# Binding along a strand of a bacterial acyl-CoA thioester hydrolase

A tyrosine that follows two consecutive phenylalanines marks one end of the site on this target, a bacterial acyl-CoA thioester hydrolase. From there a strand runs alongside a helix. The starting 77-residue minibinder pairs its fourth strand with that strand and lays its first helix against the neighbouring side chains.

Target: MGEKYKFYTPVRVRYADTDAQGHVFFSNYLIYFDQGLTDYLKAVDYSYDKLLQDGIDFFYVDAQCSYKGSARFDEVLNVHTRLTHIGNTSFTFQFAIYKAETDEFIASGRITAVAVSVETRRPVPVPEGLRRAVEVYEGEPLPA

Starting binder: MELTIRLEPNSPDRATAHAERGGQEFEVTYTRRTENGKPEYTVSIRLKDPENPSSVSELLLEVMRRATAAAEEVLDQ

Modelled complex:
Amino acid sequence: MGEKYKFYTPVRVRYADTDAQGHVFFSNYLIYFDQGLTDYLKAVDYSYDKLLQDGIDFFYVDAQCSYKGSARFDEVLNVHTRLTHIGNTSFTFQFAIYKAETDEFIASGRITAVAVSVETRRPVPVPEGLRRAVEVYEGEPLPA
Amino acid sequence: MELTIRLEPNSPDRATAHAERGGQEFEVTYTRRTENGKPEYTVSIRLKDPENPSSVSELLLEVMRRATAAAEEVLDQ
Repeated sequence: MGEKYKFYTPVRVRYADTDAQGHVFFSNYLIYFDQGLTDYLKAVDYSYDKLLQDGIDFFYVDAQCSYKGSARFDEVLNVHTRLTHIGNTSFTFQFAIYKAETDEFIASGRITAVAVSVETRRPVPVPEGLRRAVEVYEGEPLPA
Repeated sequence: MELTIRLEPNSPDRATAHAERGGQEFEVTYTRRTENGKPEYTVSIRLKDPENPSSVSELLLEVMRRATAAAEEVLDQ
């Protein structure tokens, strides 16, 4: 289940996350991915705040969500997150969501972000510090 | 800013939506299929010109949500 993931964020499904049938709106899986990647960056010790201190922001340019299970109000989901690729100005996170109680697979996905200068708002290289922090946390090198 | 969505249903199980807001263009693909007798859904979104980024991130999730809903409605008819 988590053989490629060391990190997860538990998230409790709230009523506002669900449709009239009690199922999570699929778009909320993307919000869960966003929570997961934010927490992942903290866990590898290169948080969003640290990026901003370095004059770097990022925004999403690509996202994908595949889902086949469903989650319901008040269930806890384990949102697994890993940064899997760093290009020149882009970086990509992979995700997998399981129900905490049953280990039922619910969804998977990815988000690709582009690093930008806070000052100029133009793409900039991903900081080498982020690559190093991820490689230390994961215990293996990232592909170029 | 007004979000414009144009749909191109390509098959019974696939639709492509083209969305635009504030000069930013997005492509959303909705696919559904049956694997081992169970449905599986895949939704993807990309910014068509990622080399010219601007304040697009706050819109990506909303664009994906609205385009997917429109695609589901068309394919379920």

All structures and effects here are computational predictions, and real binding may differ. Each mutant is made from, and compared with, the best design so far, the incumbent. Substituted residues always belong to the binder, and the target's residues are identified as such.

## The paired strand and the helix beside it

The first mutant carries glycine in place of Tyr41, lysine in place of Ile45, methionine in place of Pro50 and tyrosine in place of Ser57. It is a far poorer predicted binder, with no reliable placement on the target. Tyr41 and Ile45 originally pair with and rest against target Tyr67 and Ala63, while Pro50 meets target Val61 and Ser57 grazes target Tyr60. A flexible glycine and a charged lysine could both unsettle the strand, though neither is tested alone.

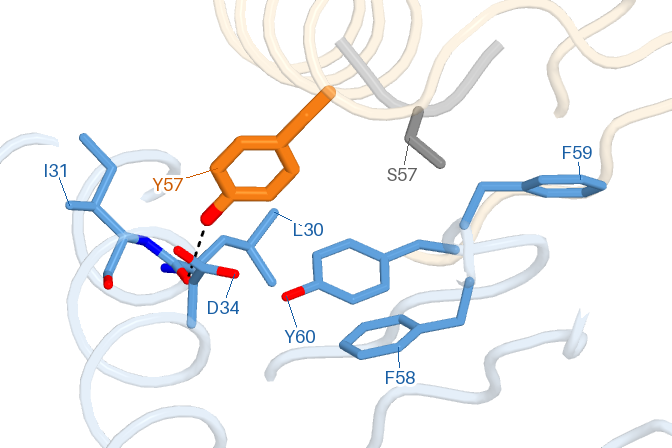
Tyrosine in place of Ser57 near target Phe58, Phe59 and Tyr60, with old side chains gray, new ones orange and target residues blue. These views use one predicted model apiece and draw its polar contacts as dashes; only those that persist from model to model count as bonds in the text.

With phenylalanine in place of Leu61, the predicted effect is positive. The leucine rests on target Leu30, whereas the ring also reaches target Asp34, Tyr60 and Ile111, apparently filling a largely hydrophobic space between the target's helix and strands. Binder Met64 also gains contact with target Ala63 and Gln64. This mutant becomes the incumbent.

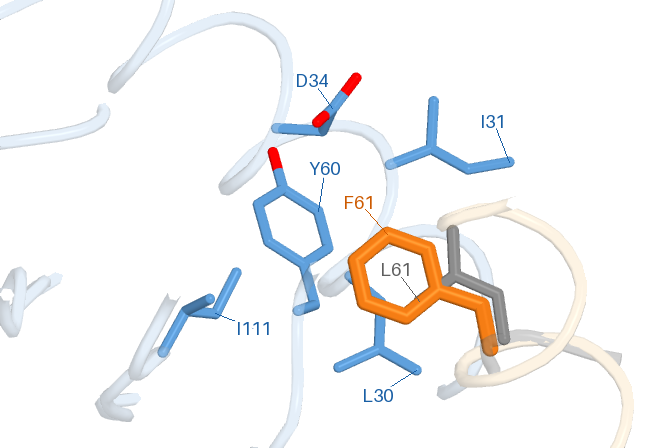
Phenylalanine in place of Leu61, with target Leu30, Asp34, Tyr60 and Ile111.

Alanine in place of Ser55, tyrosine in place of Phe61 and isoleucine in place of Met64 have a strongly negative predicted effect. Ala55 settles against target Phe59, but Tyr61 meets only target Leu30 and Ile31, and Ile64 trades target Ala63 and Gln64 for Phe26. Both helix positions thus lose hold of the target's strand, perhaps because the hydroxyl or the branched side chain fits badly.

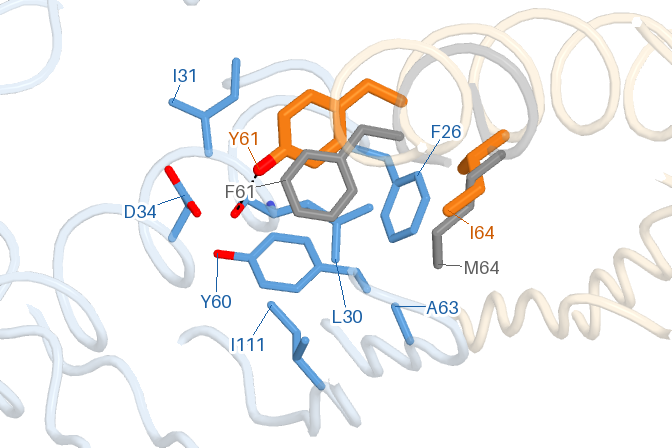
Tyrosine in place of Phe61 and isoleucine in place of Met64, near target Phe26, Leu30, Tyr60 and Ala63.

Isoleucine in place of Val43 gives a poorer predicted binder. It keeps the backbone hydrogen bond to target Cys65 and the contact with target Phe26, and adds target Tyr67. However, binder Phe61 loses target Asp34, so the extra bulk may shift the helix.

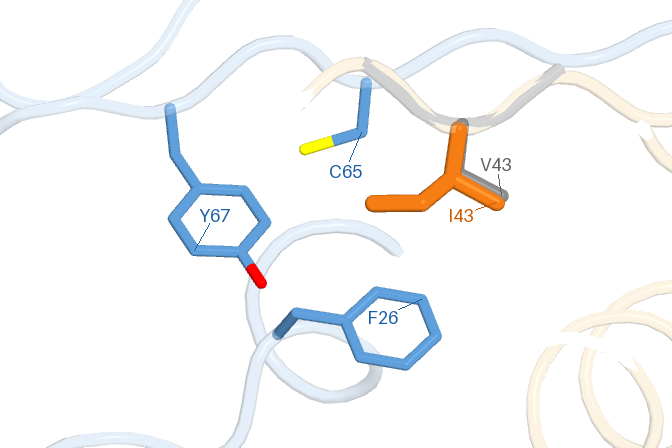
Isoleucine in place of Val43, with target Phe26, Cys65 and Tyr67.

Lysine in place of Pro53 leaves predicted binding about the same, and the incumbent stays. Either residue lies against target Phe59. Binder Ser57 gains a hydrogen bond to the backbone of target Tyr60 while Pro50 loses target Val61, changes that may offset each other.

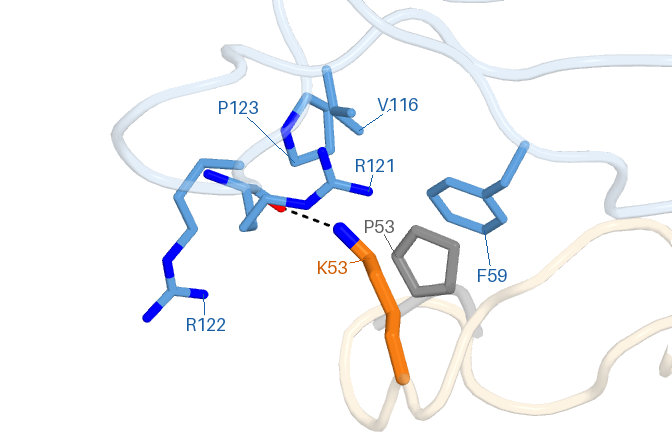
Lysine in place of Pro53 near target Phe59 and Pro123, with the old binder laid onto the new pose.

The next mutant has aspartate in place of Val43, leucine in place of Ser55 and phenylalanine in place of Leu60, and is a better predicted binder. Asp43 keeps the backbone pairing but gives up target Phe26, and Leu55, like the serine, only brushes target Phe59. Phe60 extends the leucine's contacts with target Tyr60 and Val61 to Asp62 and Ala63. That broader cover is a plausible source of the gain, although it is not isolated. All three substitutions enter the incumbent.

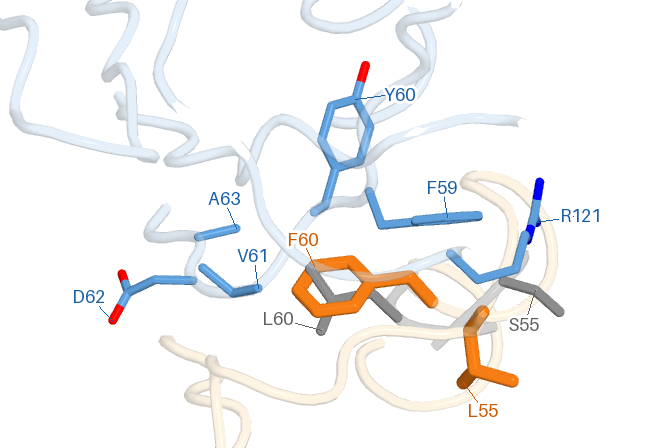
Phenylalanine in place of Leu60 and leucine in place of Ser55, with target Phe59 to Ala63 and Arg121.

For serine in place of Asp43, tyrosine in place of Leu47 and leucine in place of Pro50, the predicted effect is strongly negative. Position 43 still pairs with target Cys65, and the other two still meet target Val61. The contacts do not explain the loss.

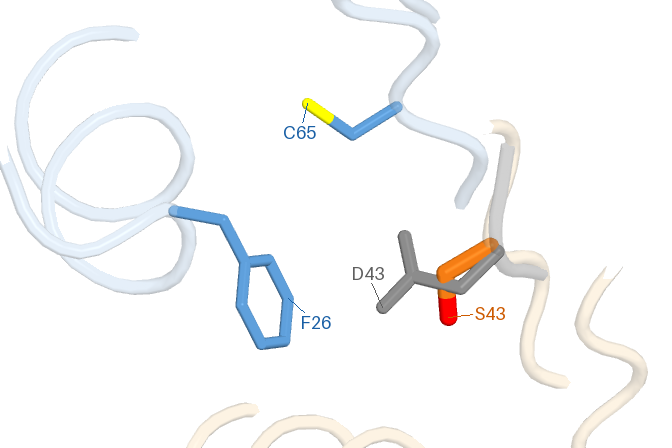
Serine in place of Asp43, with target Phe26 and Cys65.

Glycine in place of Asp43, methionine in place of Leu47, aspartate in place of Glu51 and alanine in place of Arg65 make a poorer predicted binder. Strand pairing persists and position 51 stays at the fringe of target Pro123, but Ala65 nearly loses the arginine's contact with target Ser27. Binder Met64 also drifts from target Ala63 to Phe26. Either the truncation at 65 or a looser strand could contribute.

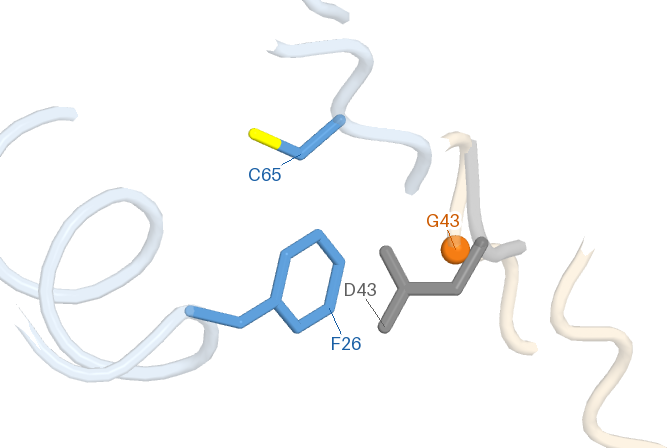
Glycine in place of Asp43, with target Phe26 and Cys65.

## The helix face and the loop before it

Valine in place of Met64 has a large negative effect on predicted binding. The methionine spans target Leu30 and Ala63, whereas valine meets only the target's helix, at Phe26, Ser27 and Leu30. Binder Ser57, Phe60 and Phe61 each lose a contact too. Valine, like the earlier isoleucine, branches close to the backbone, which suits helices poorly and may disturb this whole face.

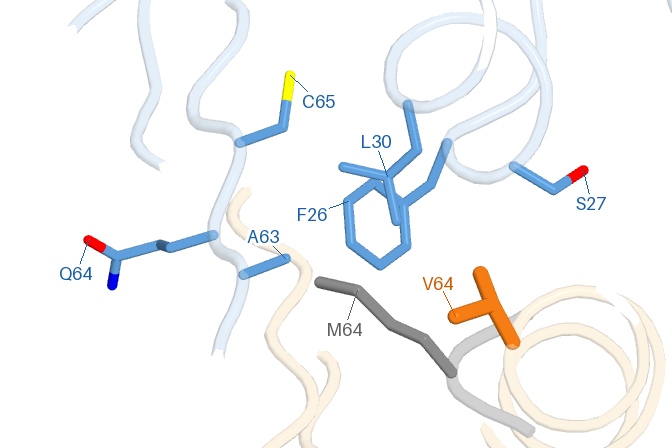
Valine in place of Met64, with target Phe26, Ser27, Leu30 and Ala63.

With glutamine in place of Phe60, the mutant is a far poorer predicted binder. Glutamine hydrogen-bonds to the backbone of target Tyr60 but abandons target Val61, Asp62 and Ala63. One polar bond seems inadequate compensation for the surface the ring covers.

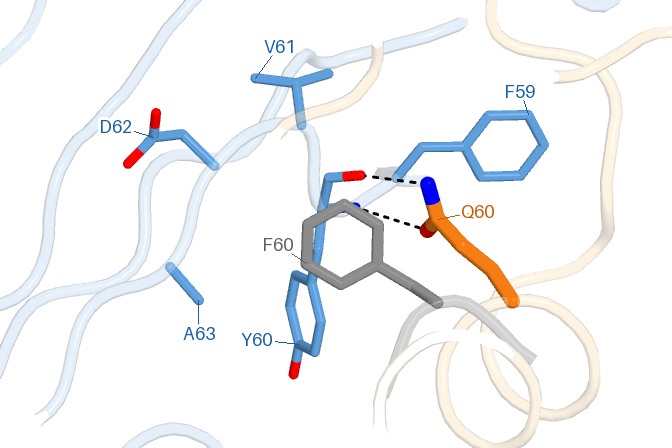
Glutamine in place of Phe60, with target Phe59 to Ala63.

Serine in place of Thr42, aspartate in place of Val56, asparagine in place of Ser57 and histidine in place of Met64 have a positive predicted effect. Where Ser57 simply rests on target Tyr60, Asn57 hydrogen-bonds to the backbone of target Phe58 and Tyr60 and lies against Phe59. His64 keeps target Leu30 and exchanges Ala63 for Ser27, while binder Leu55 settles onto target Phe59 and Val116. Ser42 loses the threonine's hydrogen bond to target Ser66, and position 56 remains peripheral. The asparagine's amide is an attractive explanation, but credit belongs to the group, which is carried forward as the new incumbent.

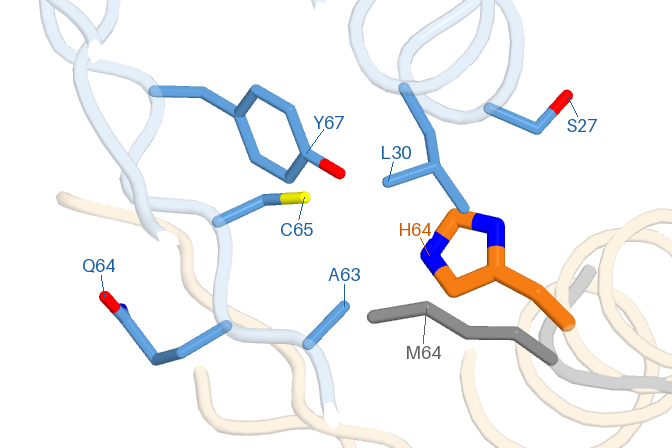
Histidine in place of Met64, with target Ser27, Leu30 and Ala63.

## The strand's side chains and the rim of the site

Asparagine in place of Tyr41, glycine in place of Asp43, leucine in place of Ile45 and methionine in place of Leu55 yield a poorer predicted binder. Asn41 adds a hydrogen bond to target Tyr67 but loses target Phe26. Gly43 forfeits the hydrogen bond that Asp43 makes to target Tyr67 in this incumbent, and Leu45 no longer rests on target Ala63. Met55 preserves the leucine's contacts. With backbone pairing intact, the strand's side chains appear to matter too.

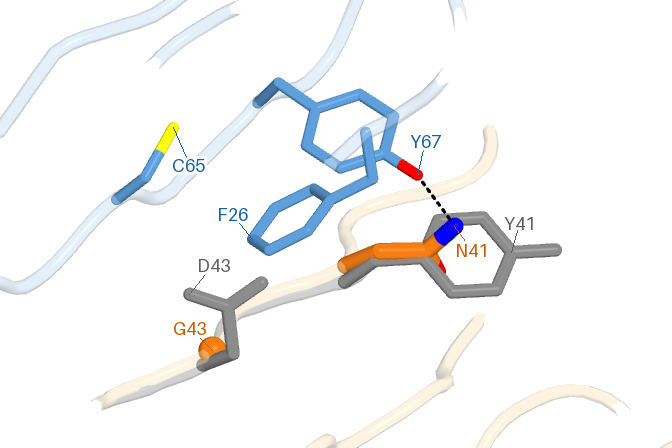
Asparagine in place of Tyr41 and glycine in place of Asp43, with target Phe26, Cys65 and Tyr67.

Glycine in place of Met1, glycine in place of Glu58 and leucine in place of Glu72 have a neutral predicted effect and are not kept. None of the original residues touches the target consistently. Leu72 reaches target Phe26, without evident benefit.

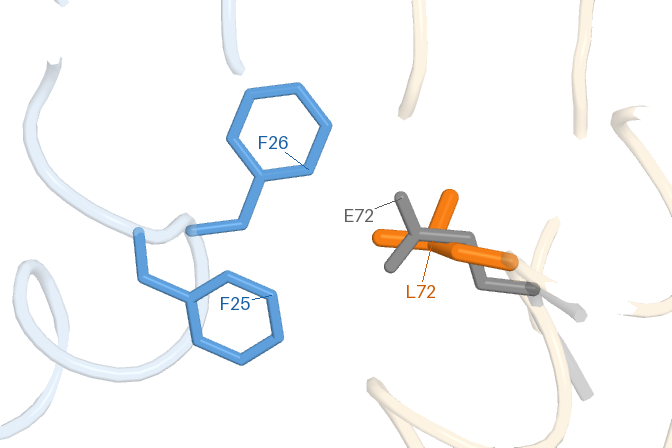
Leucine in place of Glu72, with target Phe25 and Phe26.

The predicted effect is negative for tryptophan in place of Tyr30, threonine in place of Ser44, glutamate in place of Asp56 and phenylalanine in place of Asn57. Trp30 gains target Phe26 and Tyr67, though binder Tyr41 loses its side-chain contact with the latter. Positions 44 and 56 change little. Phe57 still meets target Phe59 and Tyr60 but cannot reproduce the amide's hydrogen bonds, a likely cost.

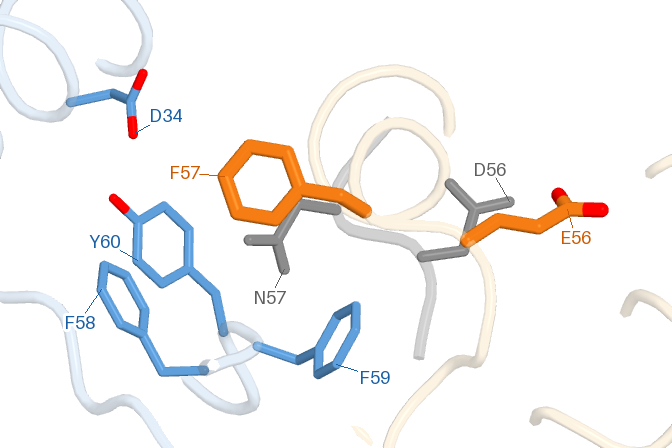
Phenylalanine in place of Asn57 and glutamate in place of Asp56, with target Asp34, Phe58, Phe59 and Tyr60.

A mutant with glutamate in place of Asp43, leucine in place of Arg46 and phenylalanine in place of Leu55 is a much poorer predicted binder. Glu43 retains the hydrogen bond to target Tyr67, and Phe55 adds target Val61 and Pro123, as binder Pro50 and Pro53 lose those same partners. Leu46 sets a nonpolar group against target Asp62, which the arginine only skims. Loop crowding or the lost positive charge could be responsible.

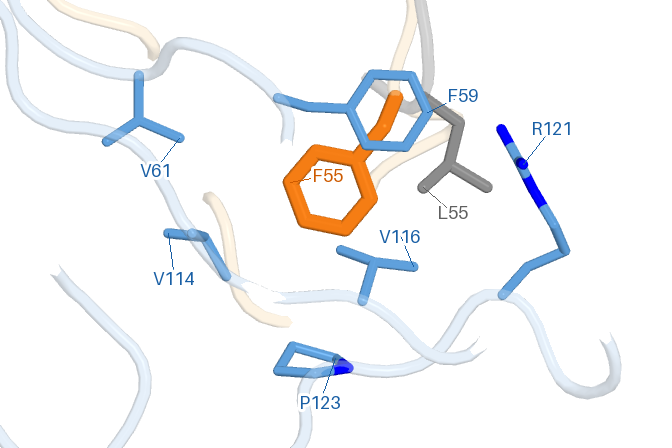
Phenylalanine in place of Leu55, with target Phe59, Val61, Val116, Arg121 and Pro123.

Alanine in place of Glu40, arginine in place of Tyr41, methionine in place of Ser42 and alanine in place of Phe60 have a negative predicted effect. Ala40 drops the salt bridge to target Lys68, although binder Glu35 supplies another. Arg41 keeps target Phe26 but no longer lies against target Tyr67, and Met42 meets target Ser66. Ala60 loses all the ring's contacts, consistent with a need for nonpolar bulk there.

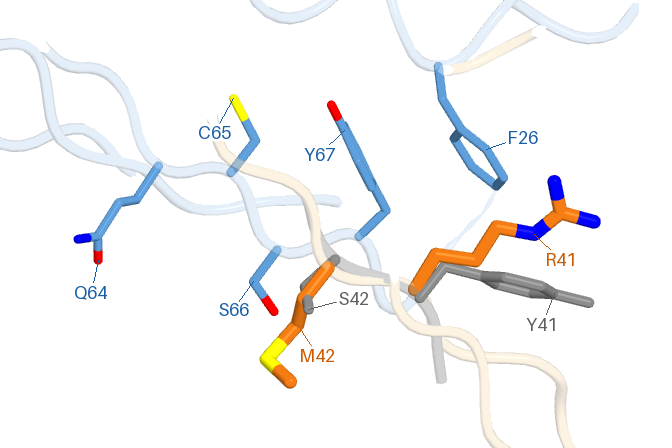
Arginine in place of Tyr41 and methionine in place of Ser42, with target Phe26, Ser66 and Tyr67.

Valine in place of Thr68 makes no appreciable predicted difference and is set aside. Neither of these similarly shaped residues holds a steady contact with the target in this design.

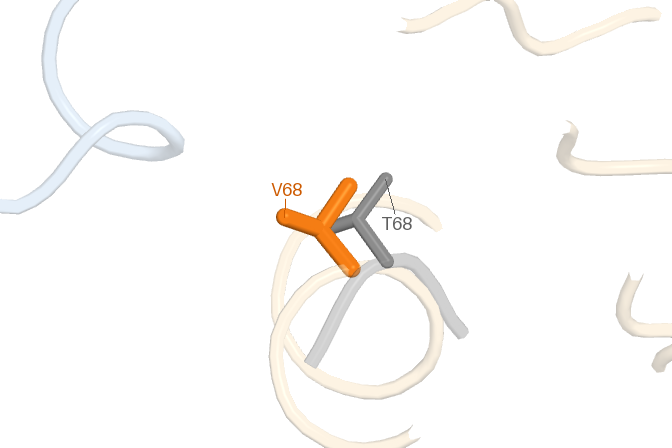
Valine in place of Thr68, with no target residue close enough to draw.

Tyrosine in place of Leu47, glutamine in place of Arg66 and leucine in place of Glu72 give a poorer predicted binder. Tyr47 retains target Val61, Gln66 stays clear of the target, and Leu72 gains target Phe25 and Phe26. Yet binder Tyr41, Ser44 and Pro53 each lose a contact. Leu72 featured in a neutral mutant and Tyr47 in a much poorer one, so suspicion falls on the bulkier tyrosine.

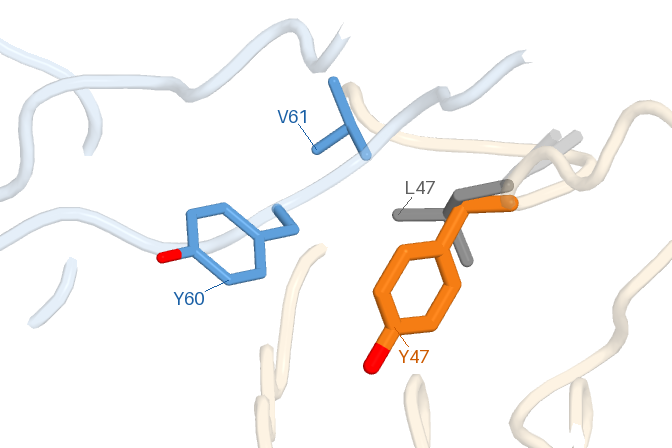
Tyrosine in place of Leu47, with target Tyr60 and Val61.

With glutamine in place of Arg66 alone, the predicted effect is negligible and the incumbent stands. Neither side chain engages the target, which further implicates Tyr47 in the preceding result.

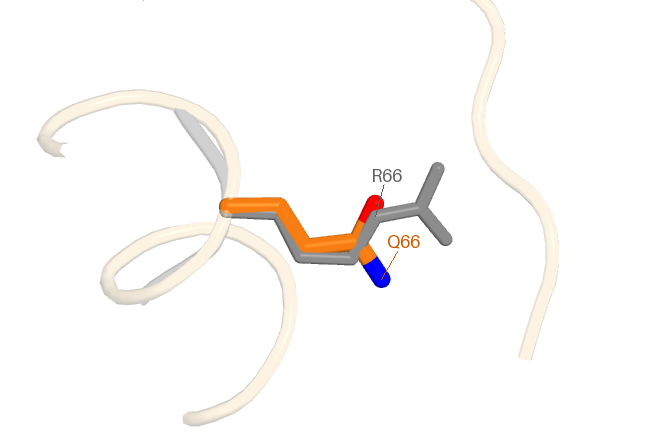
Glutamine in place of Arg66, with no target residue close enough to draw.

## What the target asks of a binder

The best design is the incumbent carrying Ser42, Asp43, Leu55, Asp56, Asn57, Phe60, Phe61 and His64. It is a far better predicted binder than the start, and its interface is modelled with confidence.

Final binder: MELTIRLEPNSPDRATAHAERGGQEFEVTYTRRTENGKPEYSDSIRLKDPENPSLDNELFFEVHRRATAAAEEVLDQ

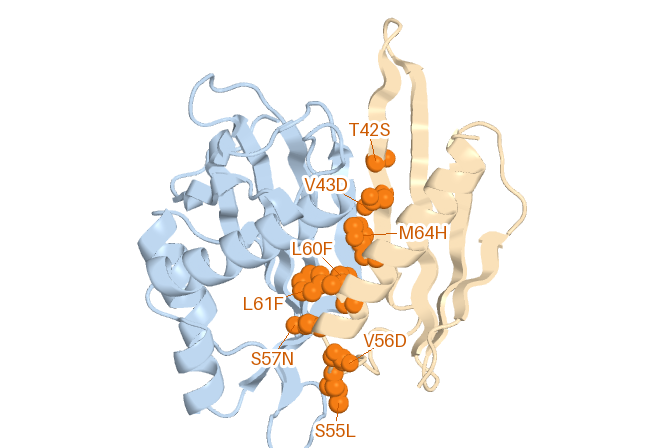
The final complex, with the target pale blue, the binder pale orange and side chains that differ from the start as orange spheres.

The predictions favor a strand whose residues 41, 43, 45 and 47 pair with target Tyr67, Cys65, Ala63 and Val61. The best design has tyrosine at 41, a short hydrogen-bonding aspartate at 43, and aliphatic side chains at 45 and 47, with Glu40 facing target Lys68. Most of these preferences rest on grouped substitutions.

The clearest predicted preference is for phenylalanine at binder positions 60 and 61, covering target Tyr60 to Ala63 and the helix around target Leu30. Around them, the favored arrangement has an amide at 57 to bond with the target's backbone, leucine at 55 against target Phe59 and Val116, and histidine or methionine at 64.

The predictions argue against valine at 64, glutamine at 60 and isoleucine at 43, and more tentatively against isoleucine at 64, tyrosine at 47 and glycine in the paired strand. Extra nonpolar contacts at the rim bring no evident gain, and are best avoided when they displace those already in place.